The surface we are looking at runs from a pair of strands, across a polar loop, to a partly hydrophobic patch between helices. It belongs to a HicA family addiction module toxin from Pirellulaceae, and the binder covering it is an antibody Fv. Every structure and outcome here is a computed prediction, untested by experiment.

Here is the target, possibly one domain of the protein: MGNQPQLPAREVIRKLKTFGFEKDRQKGSHVVMRNDSTGRSVTIPDHGNKPIRKGTLNSILRQSGVDPDAFWNA

Here is the starting antibody, numbered sequentially along each chain: VH: QVQLVESGGNVVQPGRSLRLSCTASGFTFSDYDIHWVRQAPDKGLEWVAIISNQGYMKFYADSVKGRFTISRDNSKDTLYLQMNSLRAEDTAVYYCAKRAGGKVPPSNKDVWGQGTTVTVSS VL: DIQMTQSPSTLSASVGDRVTITCRASQSVYDTLAWYQQKPGKAPKLLIYKASTLASGVPSRFSGSGSGTEFTLTISGLQPDDFATYYCQQKYDSFTFGQGTKVEIK

Predicted starting complex, target first:
């Protein structure tokens, strides 16, 4: 149950773009993505090829509101 | 020609359920995120829920979370609101509303239905 | 949720007047602010979106301004058709409406 695929920020960003999120701003290593139509913003720590921590990815998914199955299949 | 029509409003007792429908015509329904908005008698507007154009994102006002479910059937150009555990404070006219979203840029014109009335007797 | 506070709650004015309605957000909503007009028994009608952009078919006597936390709707040269209730709505998060401003003819 704790063994999810590890994704770097660029892959999380790519998947979220398919659901209407776009880069809104960047603050240091943090990329803020926003879907203007659903009114949701998420912050993604971008440390290059280093995978996003599981807990952080779960938080990103919850805040985005994207159906988890749709996200992983994107 | 662009139209949204709500239906399914009724008078019900507290604790019961209702399902509202909203049928679209005159535009490509599957391109748009759609909202439910309600207005209690002699009160202001209250946003209720949104569903994204393909149904992969759904969000609710805190007042209805856990009780209401938004859904859509793009093959029938129809939006739904399943309302469970209804309370007196859910009494309102319910509107569906189209805004720009999904793959279509923000529109300079909203489309609203004429509303359907839900009355939950106290 | 972001709270939206309109003032005044009721406004009395005469035909030809310039009226201003304000809307204040509990946190920045950037420019995601819309203004709606509603007449009794009818669905709301969009007037302004993105704080200042006039919606299609809306008379030029309506204008909007502001960003961040403070916004105004102005009607220059009030007409009899403008007697209505006006709502702001933020579209940044949770789409909350202000409580409304009723514009009455003096």
């Amino acid at each position: 149950m704790g063994n999810q695929p590890q994704l770097p920020a660029r892959e999380v960003i790519r998947k979220l773009k398919t659901f209407g999120f776009e880069k809104d701003r960047q603050k240091g290593s943090h990329v803020v993505m926003r879907n203007d139509s659903t009114g949701r913003s998420v912050t993604i720590p971008d440390h290059g090829n280093k995978p996003i921590r599981k807990g952080t990815l779960n938080s990103i998914l919850r805040q985005s509101g994207v159906d988890p199955d749709a996200f992983w299949n994107a | 020609q662009v139209q949204l029509v709500e239906s399914g409003g009724n008078v019900v007792q507290p604790g019961r359920s209702l399902r509202l429908s909203c049928t679209a015509s005159g535009f490509t329904f599957s391109d748009y995120d759609i909202h439910w908005v309600r207005q209690a008698p002699d009160k202001g507007l209250e946003w209720v829920a949104i569903i994204s154009n393909q149904g992969y994102m759904k969000f609710y006002a805190d007042s209805v979370k856990g009780r209401f479910t938004i859904s859509r059937d793009n093959s029938k150009d129809t939006l739904y609101l399943q309302m469970n555990s209804l309370r007196a404070e859910d009494t309102a006219v319910y509107y569906c509303a189209k805004r720009a979203g999904g793959k279509v840029p923000p529109s300079n014109k909203d489309v609203w239905g004429q509303g359907t009335t839900v009355t939950v007797s106290s | 949720d972001i709270q939206m506070t309109q003032s005044p709650s009721t406004l009395s004015a005469s035909v030809g007047d310039r009226v201003t309605i304000t809307c204040r957000a509990s946190q920045s909503v950037y420019d995601t602010l819309a203004w709606y007009q509603q007449k009794p028994g009818k669905a709301p009608k969009l007037l302004i979106y993105k704080a200042s952009t006039l919606a299609s078919g809306v008379p030029s006597r309506f204008s909007g301004s502001g960003s961040g936390t403070e916004f105004t709707l102005t009607i220059s040269g009030l007409q009899p058709d403008d007697f209505a209730t006006y709502y702001c709505q933020q579209k940044y998060d949770s789409f909350t409406f202000g409580q409304g401003t009723k514009v009455e003819i003096k």

This is our baseline, and each round starts from the best design so far.

We begin with heavy-chain S52->G/A100->E. S52, in CDR-H2, grazes target T38, while A100, in CDR-H3, has no lasting contact. The pair probably impairs binding severely. No reliable complex emerges, and such sparse contacts don't explain why.

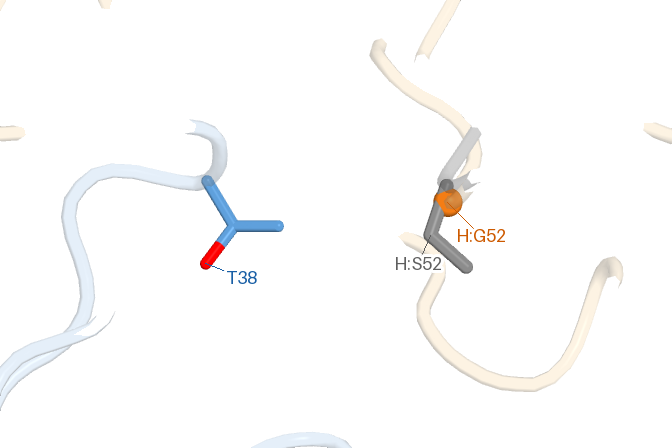
Heavy-chain S52->G beside target T38, with the old side chain gray, the new one orange and target residues blue. Throughout, dashed lines are the polar contacts of just the one model drawn; a bond that most other predictions lack is treated as absent in the text.

Round two is heavy-chain Y56->P/A100->G. Y56, in CDR-H2, rests on target F19 and A70 and shares a backbone hydrogen bond with D67; A100 is again uninvolved. Against the target, we predict a large loss in affinity. The antibody cannot be placed reliably. Proline lacks both the ring's broad face and a backbone NH, which may matter here.

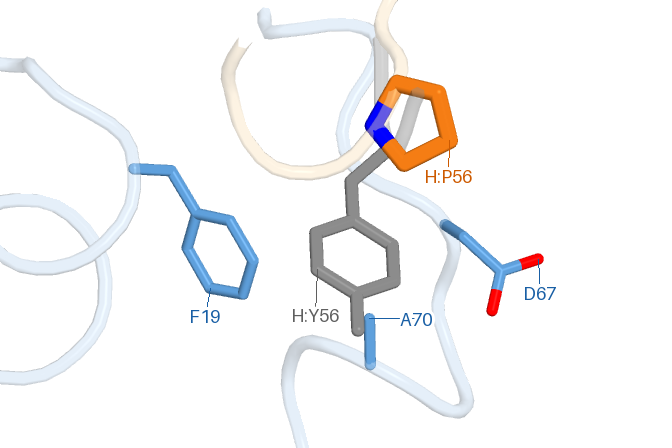
Heavy-chain Y56->P with target F19, D67 and A70.

Next comes heavy-chain K58->G/R99->Y. K58 brushes target G65, and R99, in CDR-H3, brushes D36 and S37. The modelled binder falls far below the baseline. Its placement is uncertain, and losing those light touches hardly accounts for that.

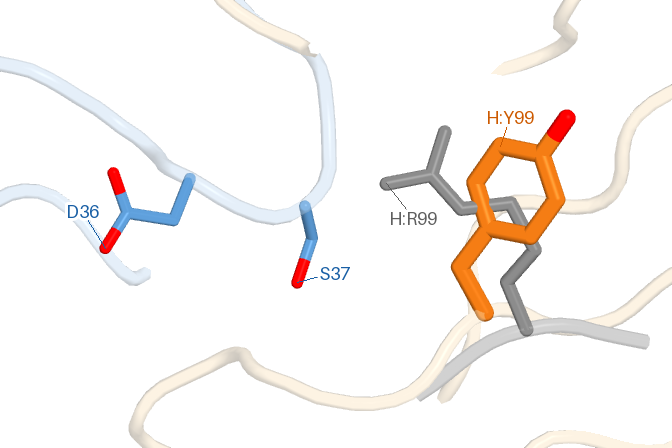
Heavy-chain R99->Y with target D36 and S37.

In round four we have heavy-chain F59->G/G102->N. The F59 ring lies against target T38, R40 and G65, while G102 just reaches S37. Our model estimates that binding diminishes sharply. It finds no dependable arrangement, plausibly because glycine leaves a hole where the ring sat.

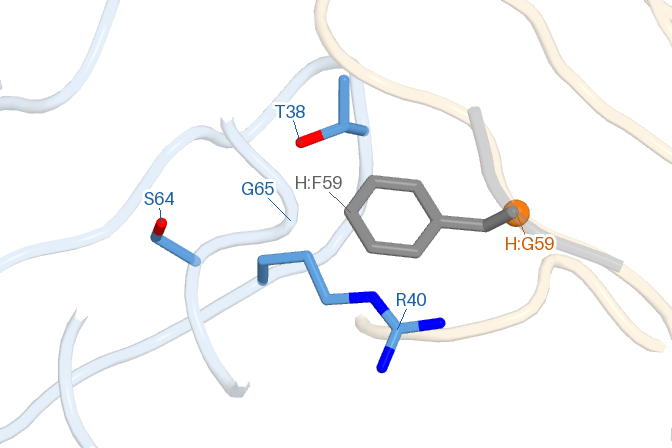
Heavy-chain F59->G, overlaid on the earlier design's pose, with target T38, R40, S64 and G65.

Round five is heavy-chain I50->L/light-chain K91->Y. I50 leans on target T38, and K91, in CDR-L3, makes a backbone hydrogen bond to R34. This probably impairs binding. Both contacts survive, although light-chain D93 loses its salt bridge to target R40. The contacts alone don't settle the cause.

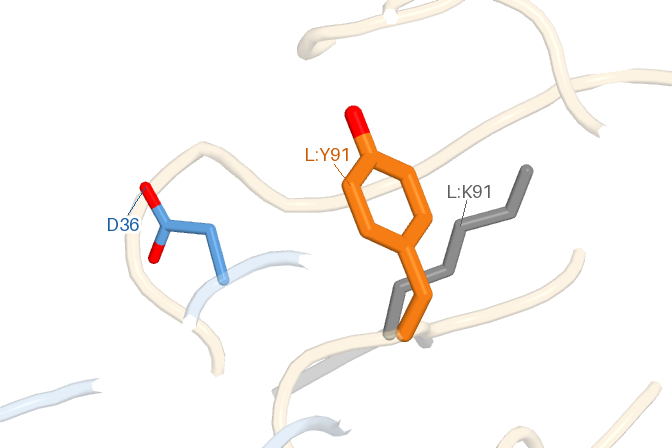
Light-chain K91->Y near target D36.

Now take heavy-chain Y56->H/F59->Y, changing the ring on target F19 and A70 and the ring on T38, R40 and G65. The prediction is a loss in affinity. Histidine keeps the contacts at 56, but tyrosine at 59 retains only R40. Perhaps its hydroxyl fits poorly and displaces the ring.

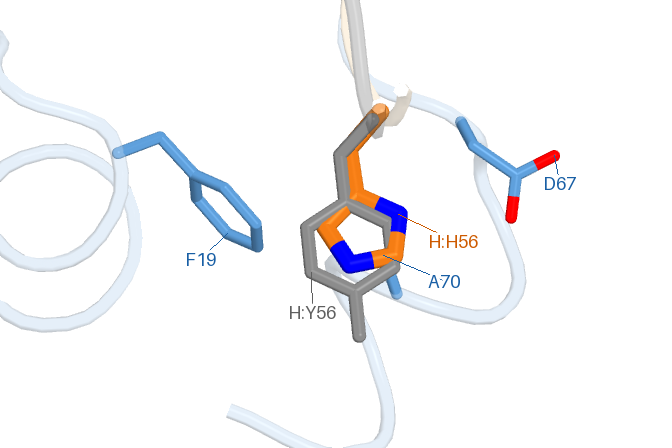
Heavy-chain Y56->H with target F19, D67 and A70.

Round seven, heavy-chain I50->V/F59->V, shrinks two side chains that meet target T38. The modelled binder underperforms the baseline. V50 hardly reaches T38, and V59 holds only R40. Heavy-chain M57 picks up target G65 and light-chain F95 picks up G39, but apparently these don't make up for the lost packing.

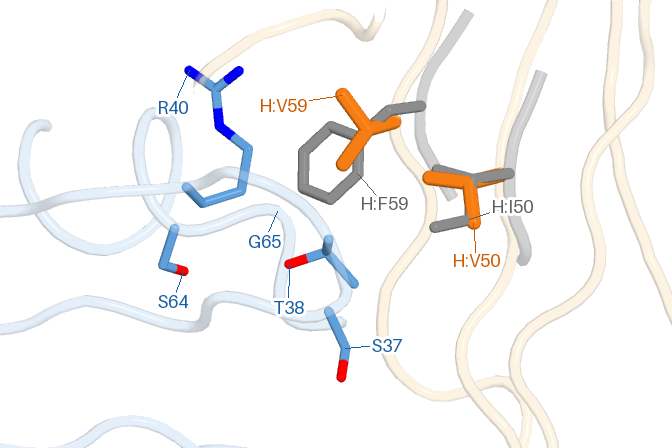
Heavy-chain I50->V/F59->V with target S37, T38, R40, S64 and G65.

Then we have heavy-chain M57->Q/light-chain Y92->N. M57 nestles against target F19, T38 and V66; Y92 lies along R34 and makes a backbone hydrogen bond to it. Our model estimates much weaker binding. No trustworthy complex forms. Polar amides likely stand in poorly for hydrophobic packing, though either mutation could be responsible.

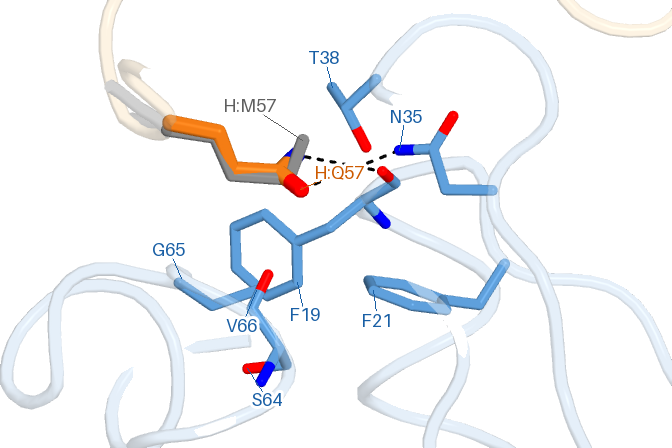
Heavy-chain M57->Q with target F19, F21, T38, V66 and neighbours.

Round nine is heavy-chain D33->A/I50->V. D33, in CDR-H1, hydrogen-bonds to target S37, and I50 sits against T38. Together they probably improve binding. A33 now packs against S37, V50 skims S37 and T38, and light-chain F95 gains G39. Burying aspartate may cost more than its hydrogen bond repays. V50 also appeared in a losing pair, which points toward alanine without proving it. Both mutations enter the baseline.

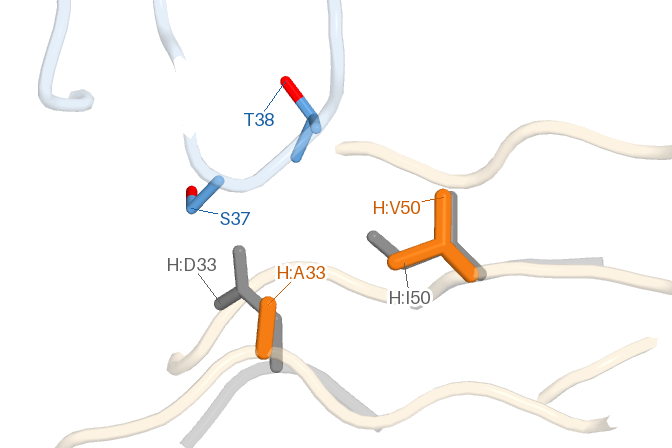
Heavy-chain D33->A/I50->V with target S37 and T38.

From there we try heavy-chain R99->F/light-chain Y30->R. R99 now hydrogen-bonds to the backbone of target D36, while Y30, in CDR-L1, grazes R25. We predict a gain in affinity. F99 makes no persistent contact, but R30 forms a salt bridge with target D24. That bridge may outweigh the repulsion from nearby R25 and R34. We carry both mutations forward.

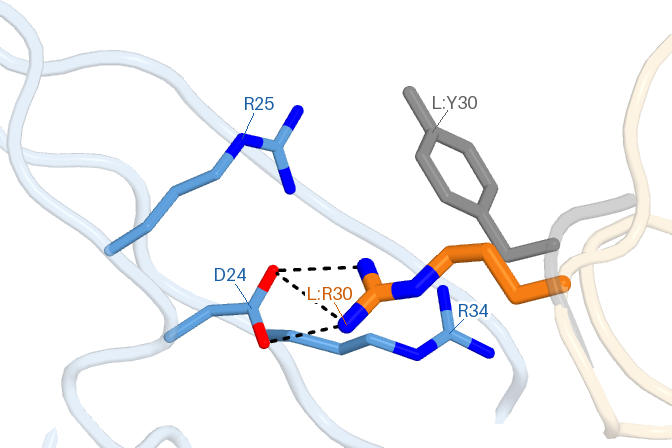
Light-chain Y30->R with target D24, R25 and R34.

Round eleven is light-chain Y92->F/F95->Y. Y92 lies on target R34, and F95 on T38 and G39. The modelled binder trails the baseline badly. Yet F92 keeps its contacts, and Y95 adds hydrogen bonds to the backbone of target S37, T38 and G39. The contacts don't explain this loss, so extra hydrogen bonds are no guarantee.

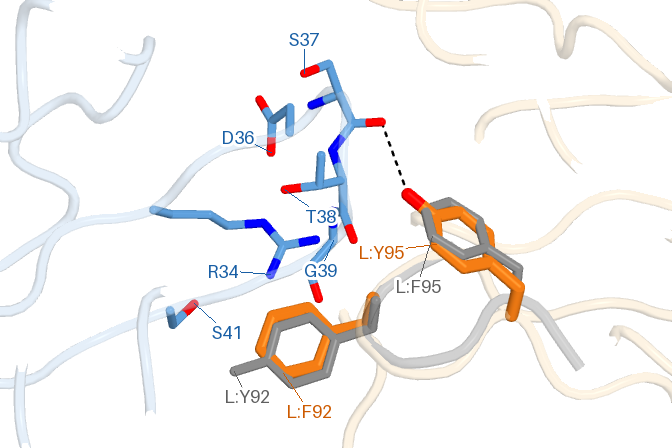
Light-chain Y92->F/F95->Y with target R34, S37, T38, G39 and neighbours.

Next is heavy-chain V50->A/light-chain Y92->I. V50 skims target S37 and T38, and Y92 has its ring and backbone on R34. Our model estimates a steep drop in binding. It cannot position the antibody with confidence. A branched side chain may lie against arginine less well than a flat ring, and alanine may leave a gap.

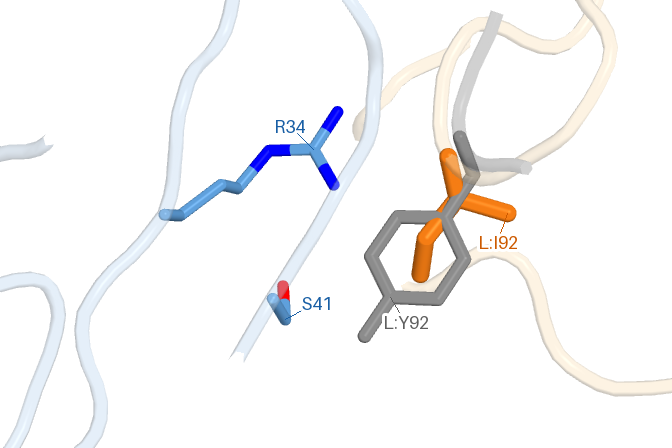
Light-chain Y92->I with target R34 and S41.

Round thirteen is light-chain D93->M/S94->A. D93 forms a salt bridge with target R40, and S94 has no regular partner. This probably makes little difference to binding. M93 merely brushes G39, and A94 stays unengaged. The bridge seems dispensable, so it is an unlikely explanation for round five. We keep the baseline.

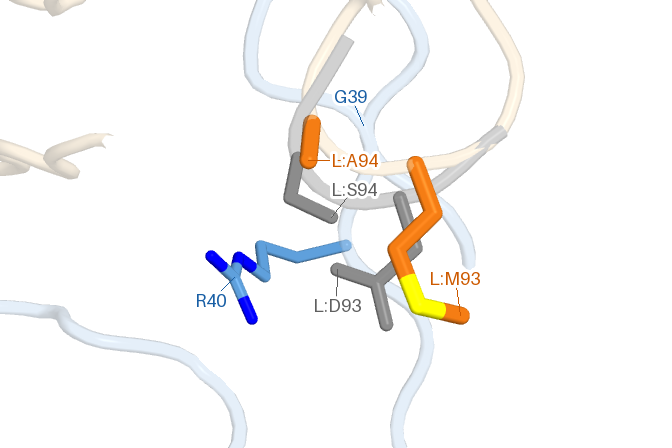
Light-chain D93->M/S94->A with target G39 and R40.

Consider now heavy-chain Y56->K/light-chain Y92->K. Y56 covers target F19, D67 and A70, and Y92 covers R34. The prediction is a large loss in affinity. K56 keeps only F19, losing the backbone bond to D67, and K92 keeps only its backbone bond. Heavy-chain K103 also loses a salt bridge to target D36. Flexible, charged lysines likely replace these rings poorly, particularly beside an arginine.

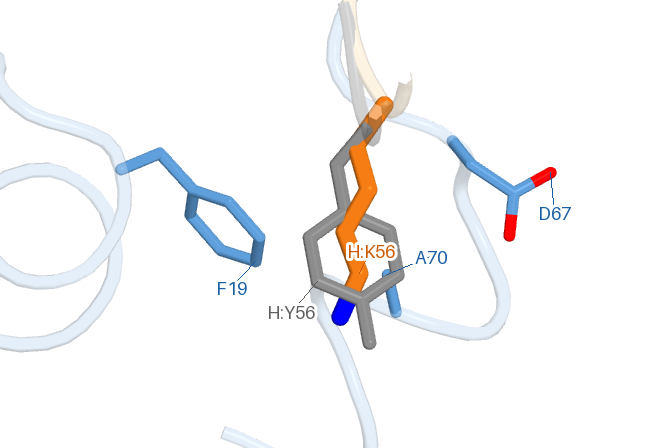
Heavy-chain Y56->K with target F19, D67 and A70.

Round fifteen is heavy-chain Y56->G/K58->N. Y56 again spans target F19, D67 and A70, with K58 grazing G65. The modelled binder does far worse than the baseline. G56 only skims G65, V66 and D67, N58 has no stable contact, and neighbouring M57 slips off T38 and G65. Removing the ring may loosen this whole stretch of CDR-H2.

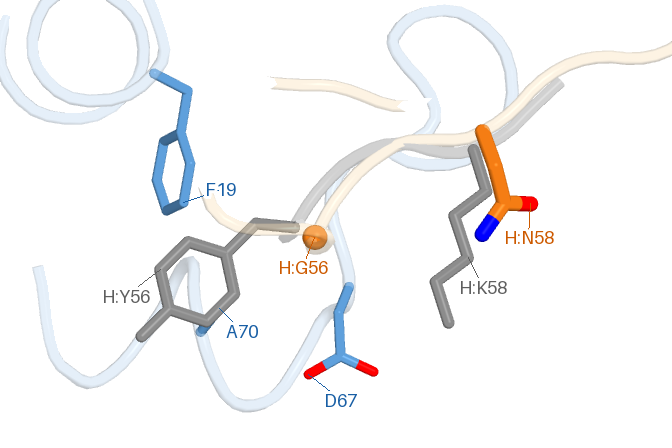
Heavy-chain Y56->G/K58->N with target F19, D67 and A70.

Round sixteen is heavy-chain M57->I/light-chain T32->Y. M57 contacts target F19, F21, T38, G65 and V66, while T32, in CDR-L1, has no consistent partner. Our model estimates that the pair boosts binding. I57 gives up both phenylalanines but keeps the rest. Y32 packs against and hydrogen-bonds to target R34 and D36, and light-chain R30 no longer sits close to R34. The tyrosine's new reach is a plausible reason, though it is never tested alone. Both mutations stay.

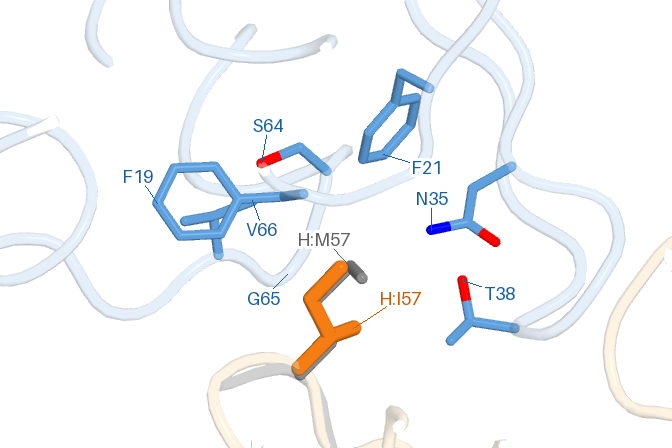
Heavy-chain M57->I with target F19, F21, T38, G65, V66 and neighbours.

That gives us the best design overall: VH: QVQLVESGGNVVQPGRSLRLSCTASGFTFSDYAIHWVRQAPDKGLEWVAVISNQGYIKFYADSVKGRFTISRDNSKDTLYLQMNSLRAEDTAVYYCAKFAGGKVPPSNKDVWGQGTTVTVSS VL: DIQMTQSPSTLSASVGDRVTITCRASQSVRDYLAWYQQKPGKAPKLLIYKASTLASGVPSRFSGSGSGTEFTLTISGLQPDDFATYYCQQKYDSFTFGQGTKVEIK

It carries heavy-chain D33->A/I50->V/M57->I/R99->F and light-chain Y30->R/T32->Y. Its interface is modelled with confidence, and its predicted binding is far better than at the start.

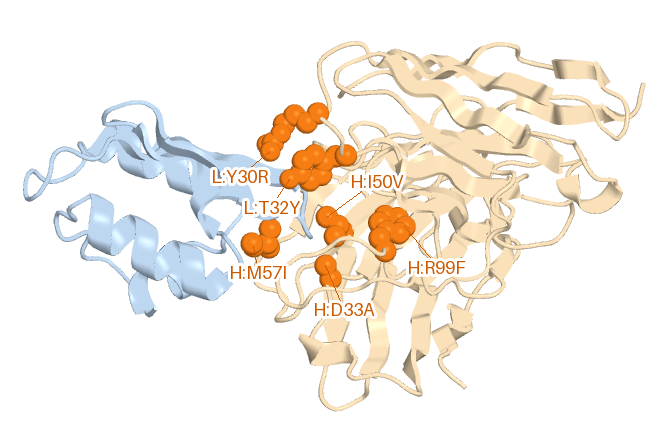
The final complex, with the target pale blue, the binder pale orange and the changed side chains as orange spheres.

So what does this target want? Mutations always come in pairs here, so individual preferences are inferences. On the heavy chain, the predictions favor tyrosine at 56 over target F19, D67 and A70, with its backbone bond intact. They favor a hydrophobic residue at 57 against T38, G65 and V66, phenylalanine at 59 between T38 and R40, and small nonpolar residues at 33 and 50 beside S37. Lysine at 103 supplies a salt bridge to D36.

On the light chain, they favor tyrosines at 32 and 92 around target R34, backbone bonds to it from 91 and 92, arginine at 30 facing D24, and phenylalanine at 95 on T38 and G39. The charge at 93 looks optional.

What they disfavor is replacing the rings at heavy-chain 56 and 59 or light-chain 92 and 95, even conservatively, and putting new glycines or proline into CDR-H2. Every variant that does so is predicted to bind less well.